Side-chain swaps in a nanobody against a bacterial dinitrogenase iron-molybdenum cofactor biosynthesis protein

Target: MKIAVTYDENQNVFQHFGHTEQFKIYEIENNEIISSKILSSDGEGHSALAQLLENENIDKLICGGIGGCAVNALGQAGIEIFAGISGSADEAVNALLNGTLEQTTSPNCNHHGEGHQHHHGEGHSCGHSCH

Starting nanobody: DVQLVESGGGLVQAGGSLRLSCAASGFSLSRYVAYWGRQAPGKGREWVSGINRDGRLTYYASSVKGRFTISRDNAKNTLYLQMNNLKPEDTALYYCATSWVFLKNFLELAPYWGQGTQVTVSS

Folding the sequences together gives this model.
Amino acid sequence: MKIAVTYDENQNVFQHFGHTEQFKIYEIENNEIISSKILSSDGEGHSALAQLLENENIDKLICGGIGGCAVNALGQAGIEIFAGISGSADEAVNALLNGTLEQTTSPNCNHHGEGHQHHHGEGHSCGHSCH
Amino acid sequence: DVQLVESGGGLVQAGGSLRLSCAASGFSLSRYVAYWGRQAPGKGREWVSGINRDGRLTYYASSVKGRFTISRDNAKNTLYLQMNNLKPEDTALYYCATSWVFLKNFLELAPYWGQGTQVTVSS
Repeated sequence: MKIAVTYDENQNVFQHFGHTEQFKIYEIENNEIISSKILSSDGEGHSALAQLLENENIDKLICGGIGGCAVNALGQAGIEIFAGISGSADEAVNALLNGTLEQTTSPNCNHHGEGHQHHHGEGHSCGHSCH
Repeated sequence: DVQLVESGGGLVQAGGSLRLSCAASGFSLSRYVAYWGRQAPGKGREWVSGINRDGRLTYYASSVKGRFTISRDNAKNTLYLQMNNLKPEDTALYYCATSWVFLKNFLELAPYWGQGTQVTVSS
């Protein structure tokens, strides 16, 4: 089984899926990490990132914020997504394997910079159509 | 033909129990993260519980934690919600939904969702 984590320079889960420049890829056997490597992205945007992960035969993705376009692309590629995660990438993978992974960030909507939702002085769920 | 069909709702006294079922047809539920949500009269939709594809990760809204248990049987293509110690504030239309993503505050459009089953808890 292969688990990918959006990965920043501080060894933490990177918070913006569509702008992810690196993934840490973990190989899992018998519910244990047997190896890991860094995979650089070849391009930006949800389609390119989803294709990269599909080509790597990723089963599970751990990420922070992620938009509906990326969710759809990854889902169609058969990838199970665990969103709203922050902190150490290694610790997040171990928590997933142990059944103790907890979400530590806001809802799975991520502001892409393309669109914003507004409500009448109240908070709102983020929702944006893919194009 | 793709469907999610909820059942097991009804009228129950406070403190009672119900078990909801959500049967999927026309697709494999095992490919999806699954959720139970509810909508009470005059209120917005609220997610109640979620479970990942293999059932290893679950989470619950704070208002139901310790009283409700989500489970899935992928061989039967069915999602369950065991509801114990029911309270009048649990009165709502309950629906199941699917998603590609495991997230505790799921509000995105799911690829599939059911029409719901009514649960009414009398005091």

The site centres on the target strand E80 to A83. The binder's CDR3 pairs with this strand backbone to backbone and reaches the helix bearing target V71, while CDR2 covers target E80 and F82. Numbering is sequential along each chain. All structures and binding outcomes here are computed, not measured. Each design applies swaps to the parent sequence, meaning the best binder so far.

Design 1 is N52D+R56Y+V101L+N105F. Binder N52 hydrogen-bonds to target E80, and R56 to target N31 and L97; V101 rests on target V71 and I81, and N105 is free. The binder is now predicted to bind far less readily. The pose shifts, and although Y56 and L101 find packing partners, D52 puts a negative charge beside target E80. Repulsion probably contributes.

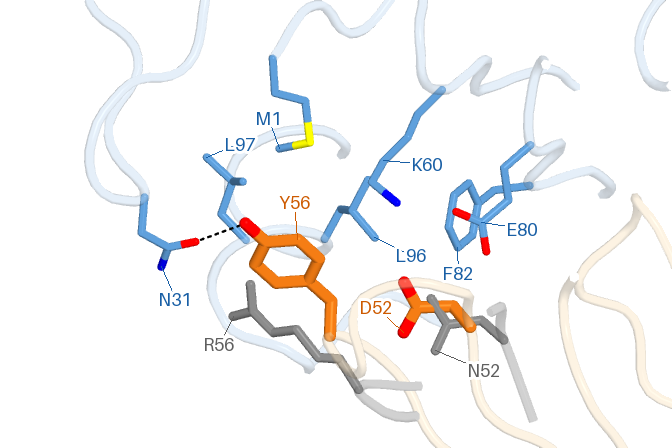
R56Y and N52D near target N31, E80 and L97, with old side chains gray, new ones orange and target residues blue. These views use one predicted model apiece and draw its polar contacts as dashes; the text follows the consensus of the predictions, so the two can differ.

Design 2 is N52V+R53N+V101Y+L103V. Binder N52 and R53 hydrogen-bond along target G78 to E80, while V101 and L103 meet target I81 and A83, respectively. Predicted affinity worsens greatly. No reliable pose emerges, so lost polar bonds and crowding by tyrosine remain conjectures.

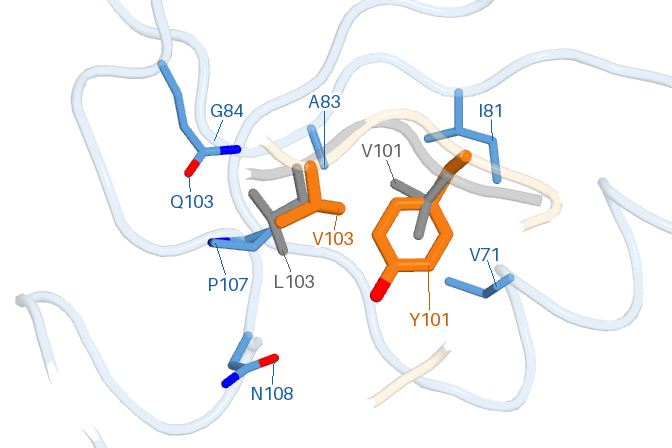
V101Y and L103V near target V71, I81 and A83.

Design 3 is V101I+E108D. Binder V101 lies against target V71 and I81, whereas E108 only grazes the surface. So edited, the binder is expected to bind more strongly, and it becomes the parent sequence. I101 also reaches target A83, and binder Y59 gains a hydrogen bond to the target L101 backbone. With D108 still peripheral, fuller hydrophobic packing is a plausible explanation, though neither swap is tested alone.

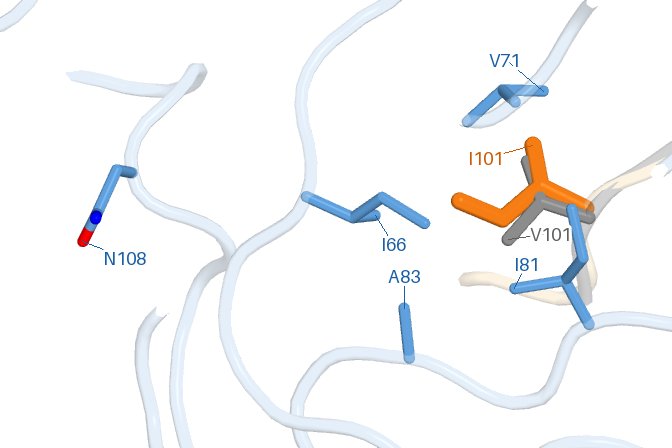
V101I among target V71, I81 and A83.

Design 4 is N52D+L57D. Both binder residues cover target F82, and L57 also touches target G99 and L101. Predicted engagement fades sharply, leaving no dependable pose. Two carboxylates probably suit this oily patch poorly, especially beside acidic target E80.

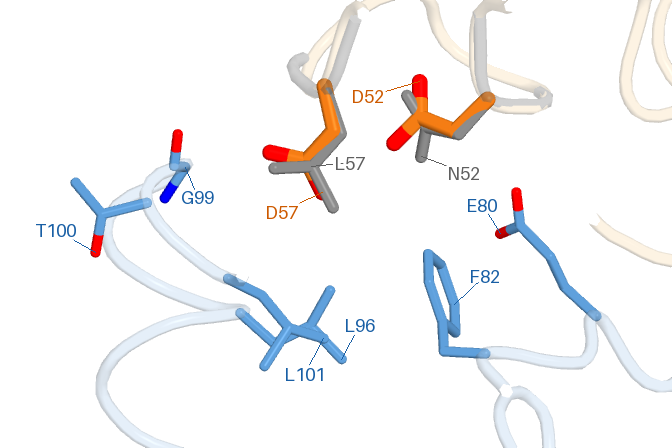
L57D and N52D laid onto the parent's pose, near target E80, F82 and L101.

Design 5 is Y59F+K104T. Binder Y59 hydrogen-bonds to the target backbone at L101 and Q103, and K104 leans on target Q103. The binder is now predicted to bind less readily. In a shifted pose, F59 has no lasting contact and T104 keeps only a backbone bond. The missing tyrosine hydroxyl may be responsible, as may the lost lysine packing.

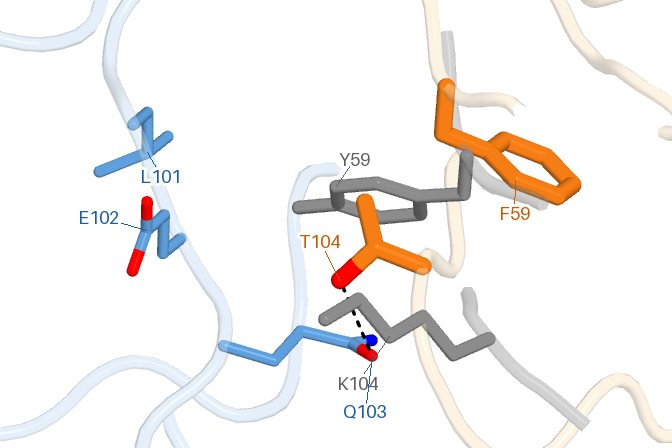
K104T and Y59F near target L101, E102 and Q103.

Design 6 is R53Y+R56I+Y59F+F102L. The first three binder side chains hydrogen-bond to the target backbone, and F102 sits on target F82. Computed affinity falls steeply. The pose is too uncertain to interpret, but removing several CDR2 hydrogen bonds together could loosen that loop.

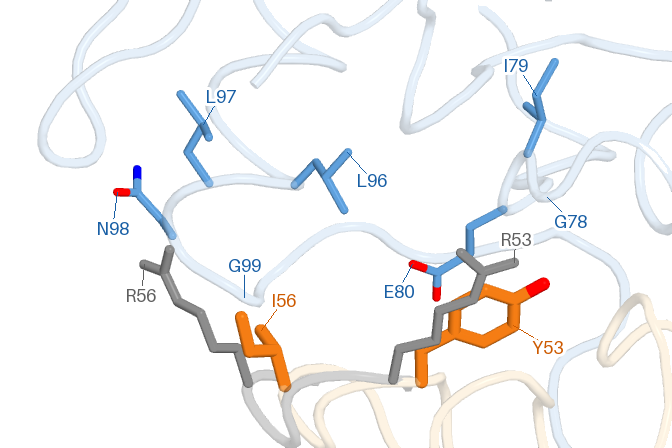
R53Y and R56I near target G78, E80 and L97.

Design 7 is N52S+F102L+L103N+F106Y. Binder N52 bonds to target E80, F102 covers target F82, L103 touches target A83 and P107, and F106 has no settled partner. With these swaps, the binder is expected to bind more strongly, and all four are carried forward. The pose adjusts, with S52 and L102 still on target F82. N103 and Y106 hydrogen-bond to the target backbone at A83 and I66, respectively, and Y106 lies against target I66 and V71. These additions may outweigh the bond lost at position 52.

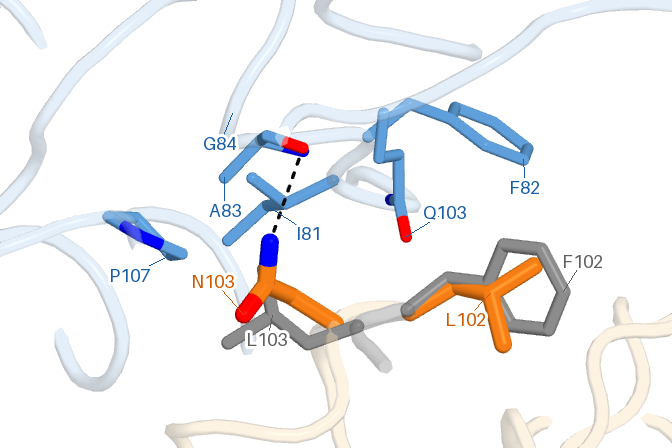
F102L and L103N near target I81, F82 and A83.

Design 8 is W100N+N105D+P111V. Binder W100 contacts target V71 and G75, N105 touches target P107, and P111 makes no lasting contact. Modelled engagement intensifies, giving a new parent sequence. N100 retains the backbone bond to target I81, suggesting that the large ring is dispensable. D105 gains a possibly helpful hydrogen bond to target S106, while V111 stays free.

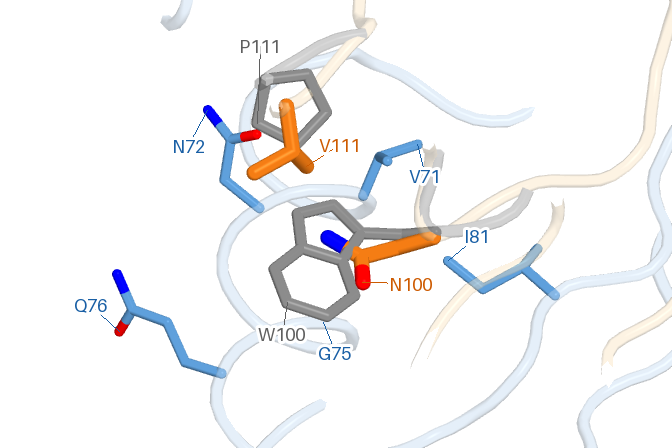
W100N and P111V, with target V71, G75 and I81.

Design 9 is R31L+S52H+Y59Q+N103L. Binder R31, Y59 and N103 bond to the target backbone at G75, L101 and A83, respectively, and S52 touches target F82. The binder is now predicted to bind much less readily. H52 reaches target E80, but all three backbone bonds vanish, as does the pairing of binder N100 with target I81. The combined loss probably outweighs the gain.

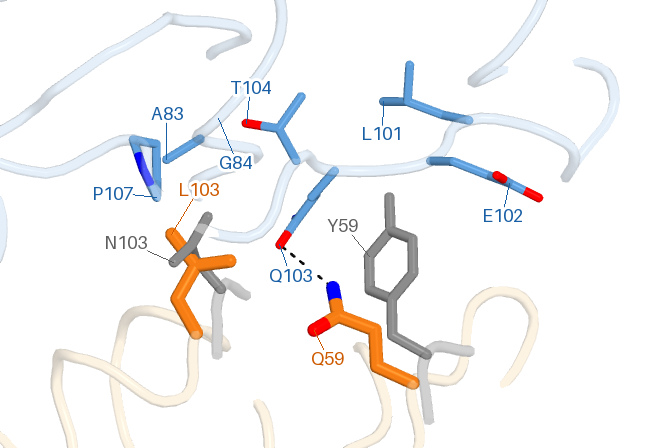
N103L and Y59Q near target A83, L101 and Q103.

Design 10 is R31E+Y59H+D108G+L109P. Binder R31 and Y59 hold the target backbone, D108 is free, and L109 rests on target G68 and V71. Predicted affinity worsens severely. There is no trustworthy pose to explain why, though glycine followed by proline could reshape CDR3.

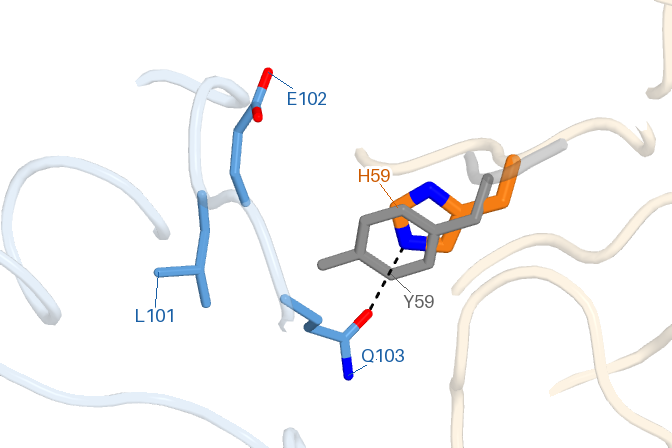
Y59H near target L101, E102 and Q103.

Design 11 is L57T+Y59H+Y106F. Binder L57 spans target F82, G99 and L101, while the tyrosines bond to target L101 and I66. Edited this way, the binder is expected to bind less strongly. T57 retains only target F82, H59 merely brushes the surface, and F106 packs without a hydrogen bond. Thinner CDR2 contact is a likely contributor.

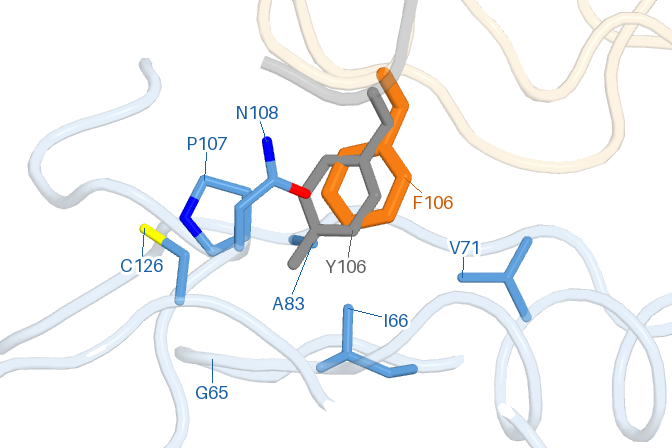
Y106F near target I66, V71 and P107.

Design 12 is R53Y+L102N+D108Q+L109Y. Binder R53 bonds to target G78, L102 covers target F82, D108 is free, and L109 meets target G68 and V71. Computed engagement fades markedly, even though N102 adds hydrogen bonds to target E80 and I81. Y53 loses target G78, and Y109 loses target V71. The added polar bonds may not repay these losses and the cost of taking an amide out of water.

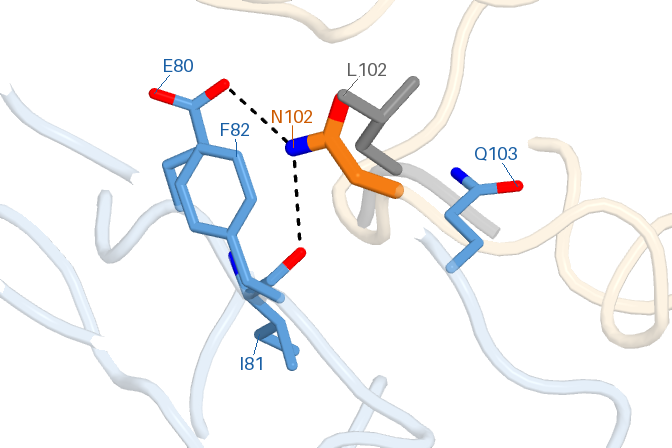
L102N near target E80, I81 and F82.

Design 13 is D54S+N100R+D105I+L109I. Binder D54 grazes target K60, N100 sits against target G75, D105 bonds to target S106, and L109 touches target V71. The binder is now predicted to bind far less readily. Its placement is unreliable, leaving the cause open. Bulk at position 100 alone seems insufficient, since tryptophan also fits there.

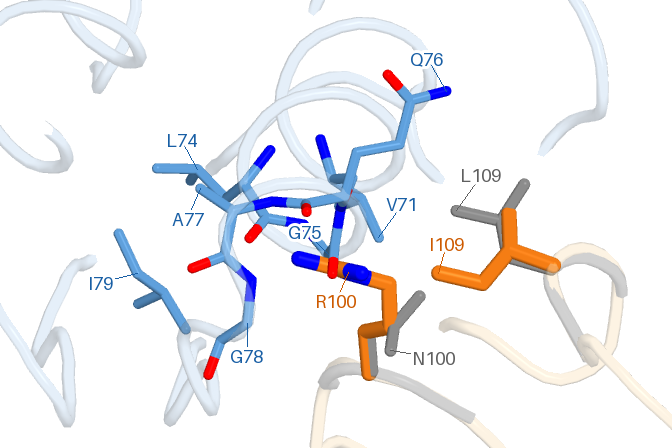
N100R and L109I laid onto the parent's pose, near target V71, L74 and G75.

Design 14 is R31S+R56H. Binder R31 bonds to target G75, and R56 to target N31 and L97. Predicted affinity is roughly maintained, and the parent sequence stays. H56 keeps the bond to target L97, while those to target G75, N31 and S106 disappear, suggesting that they contribute little.

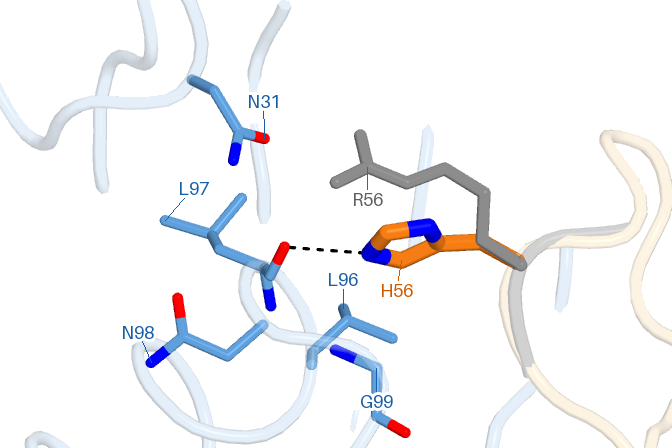
R56H near target N31 and L97.

Design 15 is I101V+L102F+Y106F+D108E. Binder I101 and L102 line the target strand, Y106 bonds to target I66, and D108 is free. Modelled engagement remains about steady, so the parent sequence is kept. V101, F102 and F106 preserve much of the hydrophobic packing, but the bond to target I66 and the contacts of binder Y59 are lost. Neither appears essential here, perhaps because new packing on target P107 compensates.

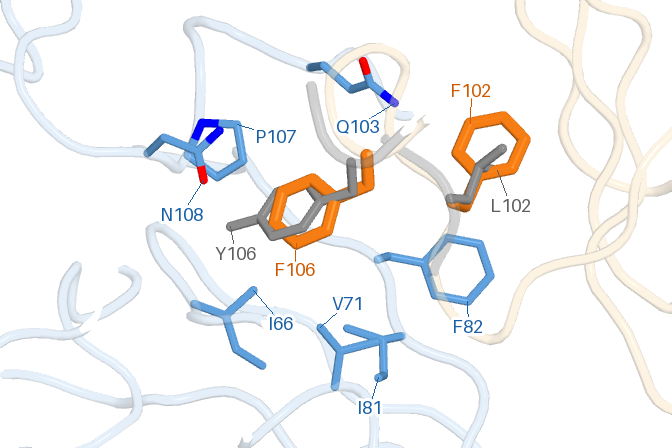
Y106F and L102F near target I66, F82 and P107.

The best sequence is design 8, predicted to bind far better than the start. It carries N52S+W100N+V101I+F102L+L103N+N105D+F106Y+E108D+P111V.

Final nanobody: DVQLVESGGGLVQAGGSLRLSCAASGFSLSRYVAYWGRQAPGKGREWVSGISRDGRLTYYASSVKGRFTISRDNAKNTLYLQMNNLKPEDTALYYCATSNILNKDYLDLAVYWGQGTQVTVSS

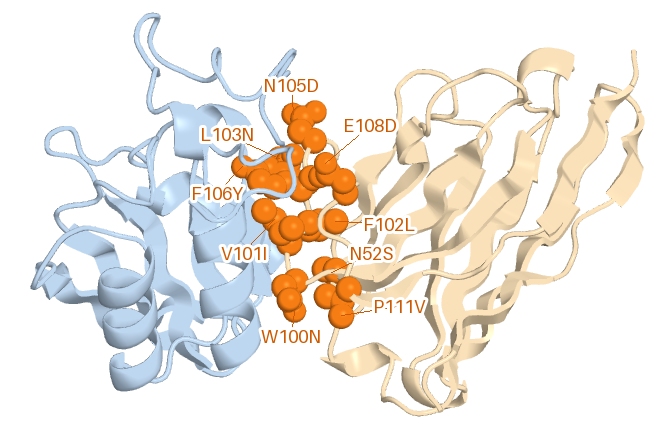
The final complex, with the target pale blue, the binder pale orange and side chains that differ from the start as orange spheres.

The predictions favor a binder whose residues 100 and 102 pair with the backbone of target I81, surrounded by hydrophobic packing: isoleucine or valine at 101, leucine or phenylalanine at 102, an aromatic ring at 106 and leucine at 109. Asparagine suits binder position 103, where it can bond to the target backbone. In CDR2 they favor a small neutral polar residue at 52, arginine at 53, leucine at 57 and tyrosine at 59. Every design replacing that tyrosine fares worse, although its contacts can lapse without penalty. Binder positions 31, 56 and 108 allow some variation. Because the swaps come in groups, these preferences are inferences. The predictions argue against acidic side chains facing target E80 and F82, polar replacements for the leucines covering F82, and removing several hydrogen bonds to the target backbone at once.